# Mutating an antibody Fv against fibrinogen-like protein A

## The starting interface

The target was fibrinogen-like protein A from a deuterostome, possibly just one domain of it.

Target: MAEDGDLTVSTGSDYPRDCSEVRDYLMKFSSRFYTMKSGVYLIQPDDALEPFRVFCNNSIDGGGWTVIQRRVDGSVDFFRKWYDYKHGFGFLNGEFWLGNDKISLDESKEI

Starting antibody Fv: VH: EVQLQQSGPELVKPGASVKISCKASGYNFKFLNMNWMKQSPEKSLEWIGEIFTFLVDPTDNQKFKAKATLTVDKSSSTAYMQLKSLTSEDSAVYYCARVKLRYWGQGTSVTVSS VL: DIVLTQSPASLAVSLGQRATISCRASESLLRLGENLLQWYQQKPGQPPKVLIYAASKLHSGVPARFSGSGSGTDFSLNIHPVEEDDIAMYFCQQSASDTLTFGGGTKLEIK

This is the structural model for those sequences.
Amino acid sequence: MAEDGDLTVSTGSDYPRDCSEVRDYLMKFSSRFYTMKSGVYLIQPDDALEPFRVFCNNSIDGGGWTVIQRRVDGSVDFFRKWYDYKHGFGFLNGEFWLGNDKISLDESKEI
Amino acid sequence: EVQLQQSGPELVKPGASVKISCKASGYNFKFLNMNWMKQSPEKSLEWIGEIFTFLVDPTDNQKFKAKATLTVDKSSSTAYMQLKSLTSEDSAVYYCARVKLRYWGQGTSVTVSS
Amino acid sequence: DIVLTQSPASLAVSLGQRATISCRASESLLRLGENLLQWYQQKPGQPPKVLIYAASKLHSGVPARFSGSGSGTDFSLNIHPVEEDDIAMYFCQQSASDTLTFGGGTKLEIK
Repeated sequence: MAEDGDLTVSTGSDYPRDCSEVRDYLMKFSSRFYTMKSGVYLIQPDDALEPFRVFCNNSIDGGGWTVIQRRVDGSVDFFRKWYDYKHGFGFLNGEFWLGNDKISLDESKEI
Repeated sequence: EVQLQQSGPELVKPGASVKISCKASGYNFKFLNMNWMKQSPEKSLEWIGEIFTFLVDPTDNQKFKAKATLTVDKSSSTAYMQLKSLTSEDSAVYYCARVKLRYWGQGTSVTVSS
Repeated sequence: DIVLTQSPASLAVSLGQRATISCRASESLLRLGENLLQWYQQKPGQPPKVLIYAASKLHSGVPARFSGSGSGTDFSLNIHPVEEDDIAMYFCQQSASDTLTFGGGTKLEIK
């Protein structure tokens, strides 16, 4: 507890840079140890002008994976034009494509 | 030293809403995280949920999902919990706590009476 | 939810003697080699104060007369020697699942 980074000194941004930082902070500061929650988080990579939402998978291979695409039940149509693949489509809690603009900004491990 | 200062006691009518604040001080925090607990008279503590500034859906205890909304404002180092559709069963002392429940606020008494 | 059952609900112990408080979990709290159970002390009109984390690790500034033991589903808090300042409620709390839960509490009195 005495060596928790947030409690000594911090001058960082309001948002983690990627899902790997999300995992690191959850492991260190979440009251739910080792029950790392996969879900939708706000990240802001260094080159992003604003934070944006991503799905982080924290249940496999040590966690911290950015999910760029998910298929579950076929509810989202993936036959789309370039504009939609650039900006993303679908729903982060269901089927989605994250968007090429966001994928190019994210330097964390992806699946 | 980390200190958590909660807003004062609330006396409210059934059906109303209340918003409790919890201000953190003592360090420059990279991210603000906060837990919220309910302690009814003569009862054990119940965990309501945990929020980080980067967490989109902060309330994780299903029992409280419809009752409580958790938010944070990093710029003021303040976390908030809004309780809605209050009934007498919501009368309790509510605590904020952070860093794996090491640092606790002083508590906020909420009394719901007609 | 993981149910934590404390016993006894109250106990009275003479000054200088040993107090033992039990906490039994409905499922194992062992995660990655650590037992994710904490002990708290709460005096009237005050918030809880953490005494023990990870079942047996003494929190900074807590007197050595407090100790924790146990693994898996069965845990104990020991206070020896009991002092007047120890009159309080004591709670166990688990962090091994997505929903944190607390035990029902044990009231310690001096007889």

Every structure was predicted, and every effect came from comparing modelled interfaces, not from measurement. Antibody residues carry H: (heavy) or L: (light), target residues carry no prefix, and numbering is sequential along each chain.

The heavy chain made most of the contacts. CDR-H1 lay against L7 and the surface around P16 and Y25. CDR-H2 bridged the target's V22–F29 helix and V40–L42 strand, with H:F54 hydrogen-bonded to L42 through their backbones. The following loop, S30–T35, met both chains. Each mutant was compared with the parent sequence, the best design up to that point.

## The heavy-chain loops and CDR-L1

H:R102S was paired with L:E34L. The arginine had rested against M1, while the glutamate had no lasting contact. The prediction was essentially unchanged, and the parent sequence stayed. Neither new residue held the target, and H:K100 also let go of M1, suggesting that this terminal contact was worth little.

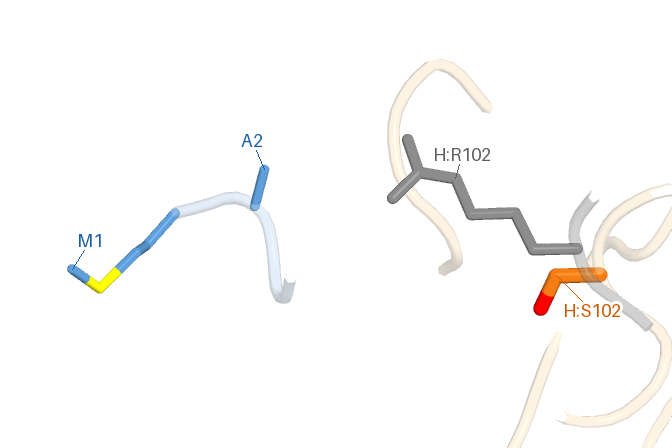
H:R102S is shown near M1 and A2, with the old side chain gray, the new one orange and target residues blue. Only one of the repeated predictions is pictured each time, with dashes for its possible hydrogen bonds; a bond that most other predictions lack is treated as absent in the text.

H:E50D and H:F54G both fell in CDR-H2. H:E50 had hydrogen-bonded to S30 and the S31 backbone, and H:F54 had sat among P16, V22, Y25 and Y41. A predicted loss followed, and the pair was dropped. No binding arrangement could be modelled with confidence. A shorter acid may not reach the loop, and glycine would leave the hydrophobic patch uncovered, but either could have been responsible.

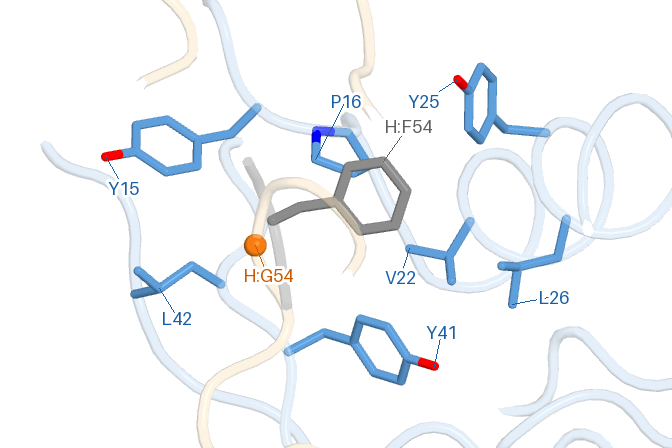
H:F54G is shown with Y15, P16, V22, Y25, L26, Y41 and L42.

H:K30I replaced a lysine that leaned on and hydrogen-bonded to Y25, while H:T53A trimmed a threonine that grazed D14, Y15 and L42. The mutant came out level and was not kept. The isoleucine met S10, and the alanine still brushed Y15 and L42. The lysine's bond to Y25 was apparently dispensable.

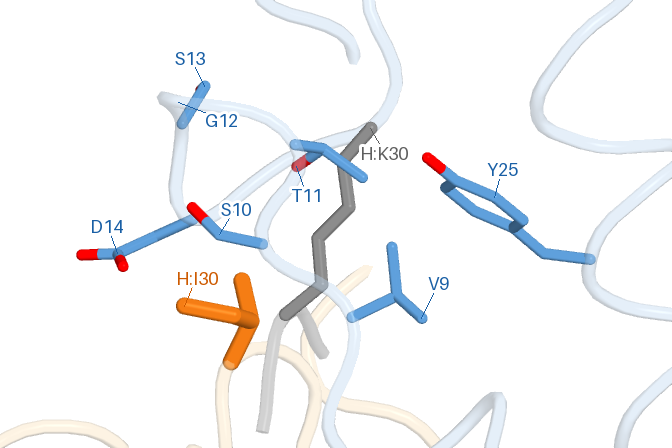
H:K30I is shown with target residues V9 to D14 and Y25.

## Around CDR-H1

H:F29Y and H:K30R altered neighbours that had touched L7 and Y25, respectively. Together they gave a predicted gain and entered the parent sequence. H:Y29 lay against Y25 and F29. H:R30 touched T11, hydrogen-bonded to the S13 and Y15 backbones and formed a salt bridge with E21, despite the like charge of nearby R17. H:N33 also gained bonds to Y25 and the F29 backbone. Arginine's ability to donate several hydrogen bonds plausibly suited this loop, though neither mutation was tested alone.

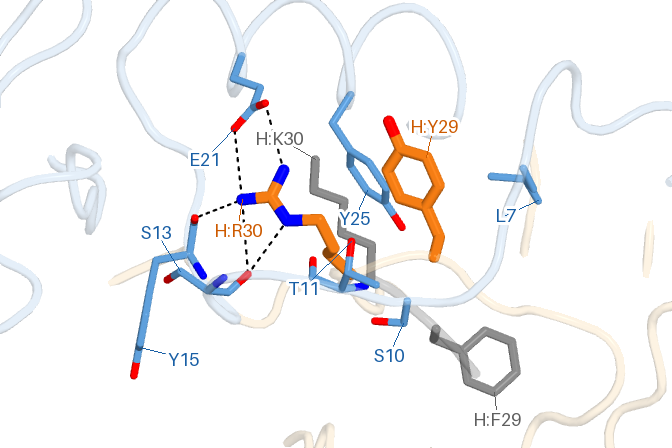
H:K30R and H:F29Y are shown with L7, S10, T11, S13, Y15, E21 and Y25.

In the light chain, L:R31M and L:E34D changed an arginine that skimmed Y34 and a glutamate now hydrogen-bonded to it. There was neither a predicted gain nor a loss, so both were set aside. Aspartate preserved the bond and methionine made only glancing contact, which probably explains the tie.

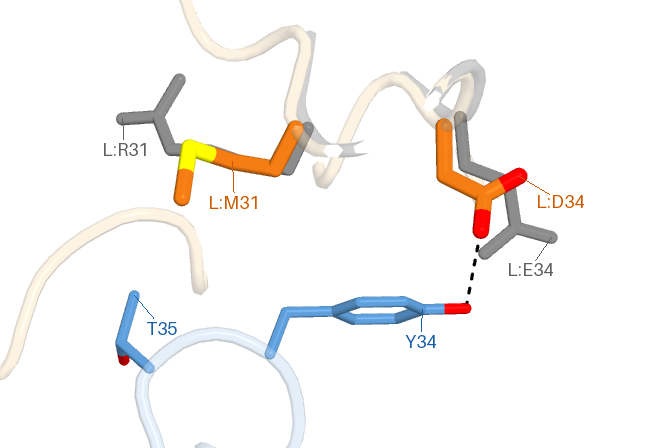
L:E34D and L:R31M are shown beside Y34 and T35.

H:Y27N removed a ring from L7, and H:L55P replaced a leucine resting on Y41. This mutant became the parent sequence with a predicted gain. H:N27 made no persistent contact, while H:P55 settled against Y15 and L42. Elsewhere, H:Y29 hydrogen-bonded to K28 and L:D98 formed a salt bridge with K37. Proline may have favored a useful CDR-H2 shape, although its share of the gain is unknown.

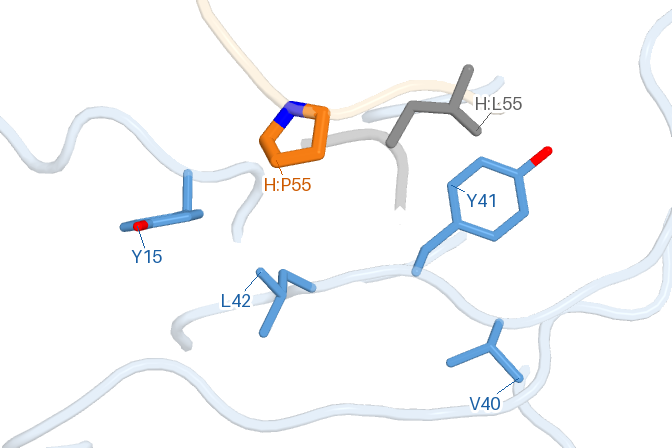
H:L55P is shown with Y15, V40, Y41 and L42.

H:Y29L, H:N33I and H:V99F involved residues that all contacted the target's F29. The tyrosine also bonded to K28, and the asparagine to Y25 and the F29 backbone. The combination was discarded after a predicted loss. The antibody sat differently, with H:L29 off the target and H:I33 and H:F99 against F29. Greasy contact probably could not replace the missing hydrogen bonds at this end of the helix.

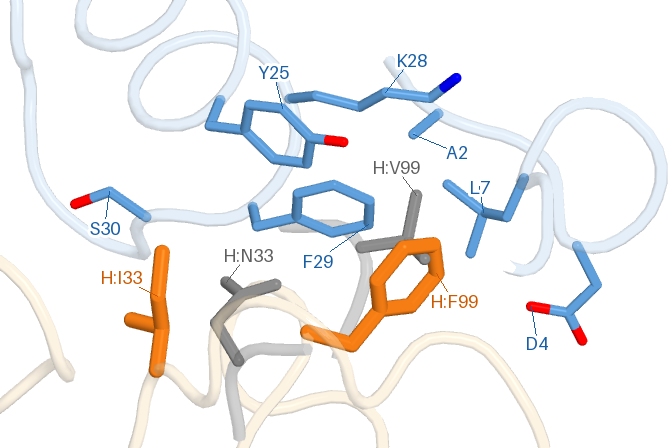
H:N33I and H:V99F are shown with A2, D4, L7, Y25, K28, F29 and S30.

H:N28T and H:T53I changed residues with only faint contacts, the asparagine to T8 and V9 and the threonine to D14. The predicted loss was large, and the parent sequence stood. H:T28 remained peripheral and H:I53 pressed against D14, but the antibody moved, and H:Y29 lost its bond to K28 and its contact with F29. The new side chains' own contacts did not explain so large an effect.

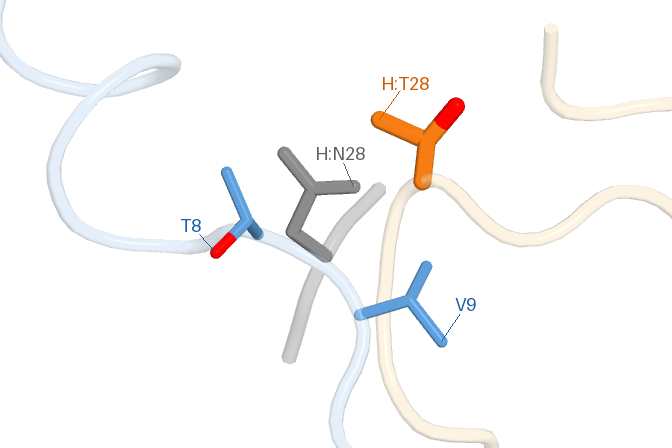
H:N28T is shown near T8 and V9.

H:L32T, H:N33L and L:R31I came next. H:L32 had brushed Y25, L:R31 had brushed Y34, and H:N33 had its bonds to Y25 and F29. The outcome was a predicted loss, and none was retained. H:T32 still grazed Y25, L:I31 leaned on Y34, and H:L33 touched Y25, F29 and S30 without hydrogen bonding. Both hydrophobic replacements of H:N33 had thus accompanied losses, suggesting that its amide mattered, though neither was isolated.

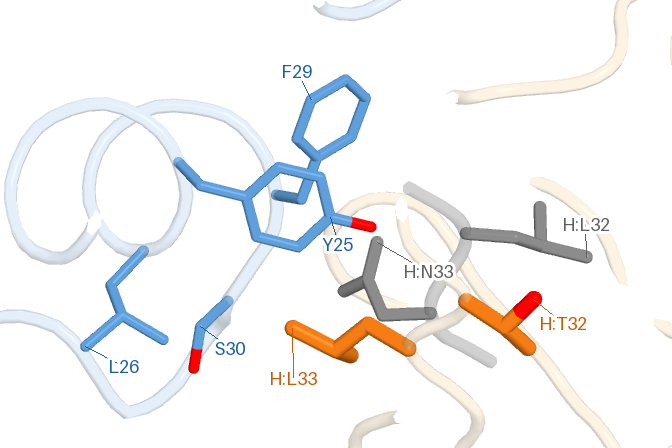
H:N33L and H:L32T are shown with Y25, L26, F29 and S30.

## CDR-H3 and CDR-L3 near S31

H:L101K and L:L100I altered leucines beside S31, the first touching it lightly and the second firmly. A large predicted loss ruled the pair out. H:K101 lay against F29 and L:I100 against R32, while H:K100 lost a backbone bond to F29 and H:V99 lost contact with it. A charge or a differently branched side chain may have fitted poorly where the chains meet.

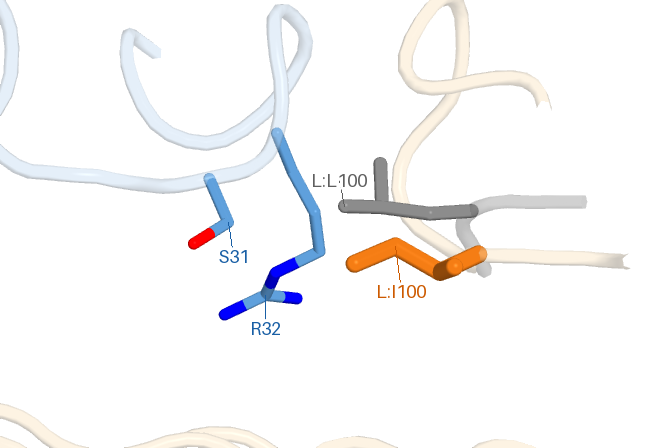
L:L100I is shown beside S31 and R32.

H:Y29W, H:L101W and L:S95R each added bulk. H:Y29 had held K28 and F29, H:L101 had grazed S31, and L:S95 had grazed S31 and T35. This mutant also suffered a large predicted loss and was dropped. H:W29 lay against D4, H:W101 hydrogen-bonded to S31, and L:R95 pressed on the same serine, while L:E34 and L:L36 released Y34. Crowding around S31 may have cost more than the new contacts returned.

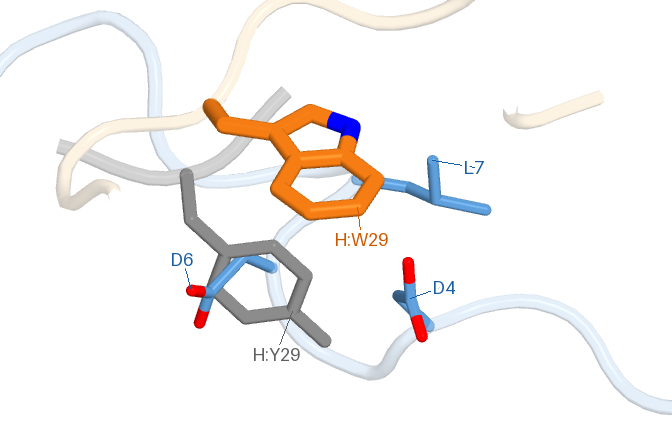
H:Y29W is shown near D4, D6 and L7, with the old binder laid onto the new pose.

## CDR-H2 and the neighbouring loops

H:T53I returned, now with H:P55V and L:L32R. The threonine had skimmed D14, the proline had met Y15 and L42, and the leucine had rested on Y34. The result was a predicted gain, and all three joined the parent sequence. The antibody resettled with H:I53 against D14 and Y15, H:V55 against Y41 and L:R32 against F33, while H:Y29 traded its bond to K28 for one to D4. The branched side chains may have complemented the tyrosines in this arrangement. Since H:T53I had also appeared in a large loss, its effect probably depended on its companions.

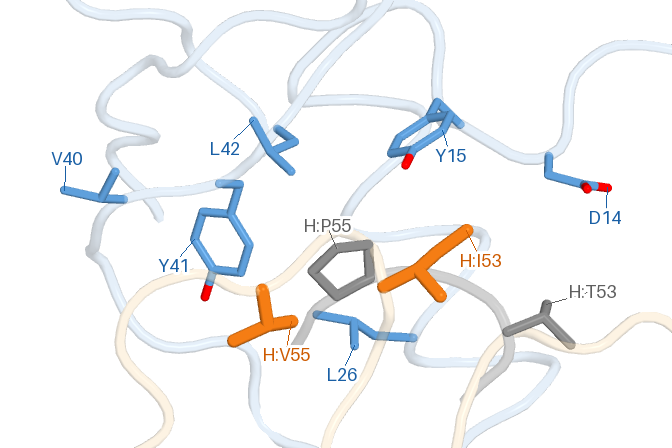
H:P55V and H:T53I are shown with D14, Y15, L26, V40, Y41 and L42.

H:F54I and H:K100E followed. The phenylalanine had nestled among Y15, P16, Y25, L26 and L42, and the lysine had touched L7 and bonded to the K28 and S30 backbones. The prediction showed a large loss, so neither was adopted. H:I54 kept the backbone bond to L42 and much of the patch, H:E100 made only a backbone bond to S31, and H:Y29 left D4 and L7. Glutamate cannot donate side-chain hydrogen bonds to the carbonyls at a helix end as lysine can, a plausible cause, though losing the ring may also have counted.

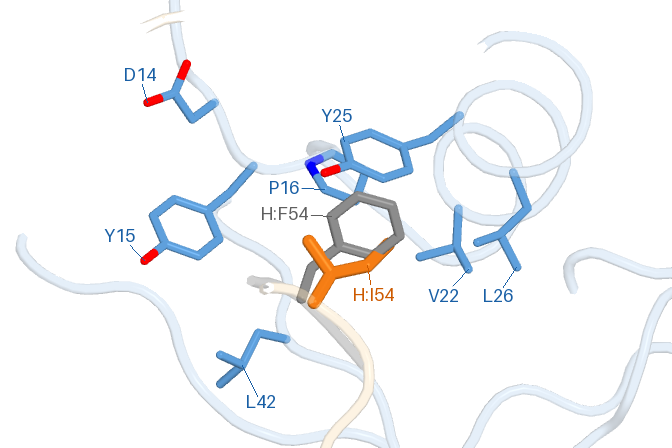
H:F54I is shown with D14, Y15, P16, V22, Y25, L26 and L42.

## CDR-L1, CDR-L3 and the heavy-chain loops

H:D57E lengthened an acid that just reached V40, and L:R31L replaced an arginine now lying against F33. The prediction held steady, as did the parent sequence. H:E57 found no stable partner and L:L31 kept the F33 contact, which apparently needed no charge.

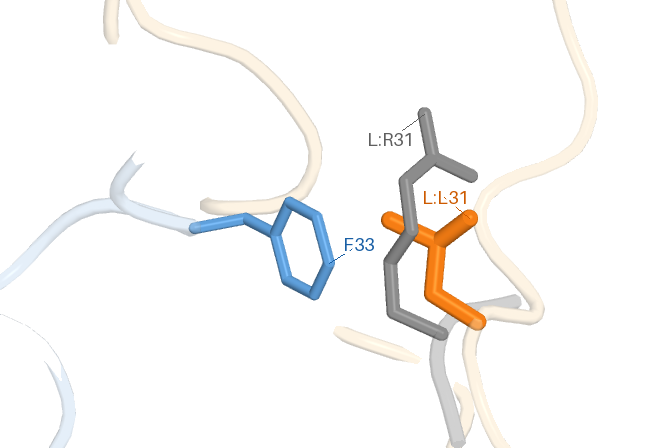
L:R31L is shown beside F33.

H:R102H changed a residue now salt-bridged to D4, and L:S97F enlarged one that brushed R32 and F33. With no clear predicted difference, the mutant was left behind. H:H102 touched M1, the phenylalanine remained marginal, and H:Y29 moved from D4 to D6. The target's N-terminal stretch seemed to accept alternative contacts.

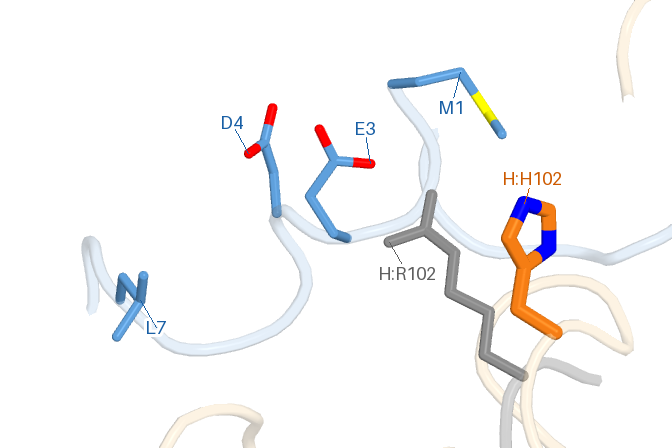
H:R102H is shown with M1, E3, D4 and L7.

H:T59S and L:L36F involved a threonine grazing K37 and a leucine against F33. Predicted binding was about the same, and neither was carried forward. H:S59 hydrogen-bonded to R32 and L:F36 stayed on F33. The new bond may have done little more than replace one to water.

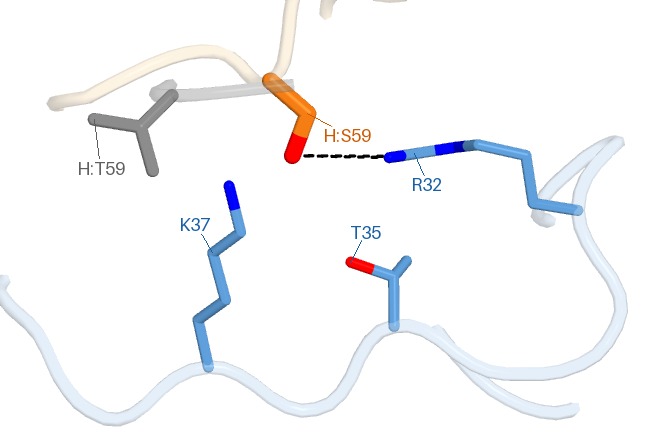
H:T59S is shown with R32, T35 and K37.

H:L32I was combined with L:R31V. The leucine had contacted D14 and F29, and the arginine F33. This was another predicted tie, leaving the parent sequence in place. Both replacements kept those partners. New backbone bonds from H:R30 to L7 and L:S97 to F33 may have offset the light chain's loss of E3.

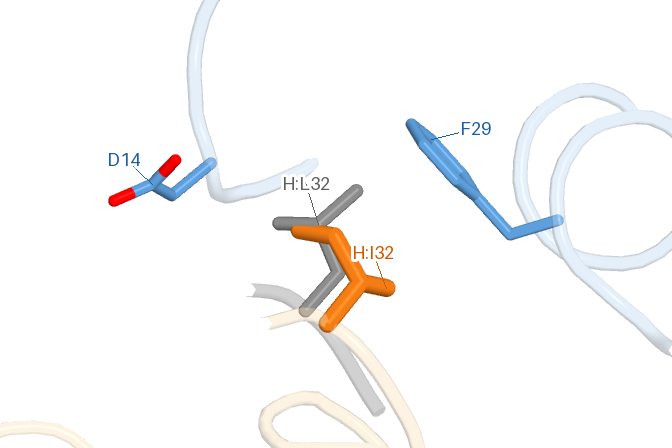
H:L32I is shown with D14 and F29.

## The whole interface

The best design carried H:Y27N, H:F29Y, H:K30R, H:T53I, H:L55V and L:L32R. It showed a large predicted gain over the start, with an interface modelled at moderate confidence.

Final antibody Fv: VH: EVQLQQSGPELVKPGASVKISCKASGNNYRFLNMNWMKQSPEKSLEWIGEIFIFVVDPTDNQKFKAKATLTVDKSSSTAYMQLKSLTSEDSAVYYCARVKLRYWGQGTSVTVSS VL: DIVLTQSPASLAVSLGQRATISCRASESLLRRGENLLQWYQQKPGQPPKVLIYAASKLHSGVPARFSGSGSGTDFSLNIHPVEEDDIAMYFCQQSASDTLTFGGGTKLEIK

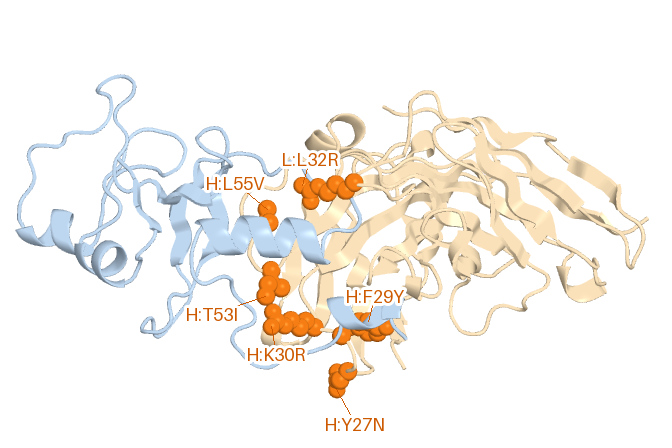
The final complex is shown with the target pale blue, the binder pale orange and side chains differing from the start as orange spheres.

Because mutations always came in groups, preferences at single positions are inferences. The predictions favored a hydrophobic CDR-H2 across the helix and strand: aromatic H:F52 against L26 and F29, aromatic H:F54 among Y15, P16, Y25, L26 and L42, and aliphatic H:I53, H:V55 and H:V56 alongside. Backbone bonds to V40 and L42 completed that surface.

At the helix end and the following loop, they favored polar partners: H:N33 and H:K100 for the K28–S30 backbone, and H:E50 for S30, S31 and R32. In CDR-H1, H:Y29 and H:R30 supplied hydrogen bonds to D4 and the T11 backbone. The light chain covered F33, where L:R31 and L:L36 tolerated other side chains with nonpolar surface.

The changes to avoid, on these predictions, were hydrophobic replacements of H:N33, an acid in place of H:K100, loss of the H:F54 ring or the reach of H:E50, and added charge or bulk near S31 at H:L101 and L:S95.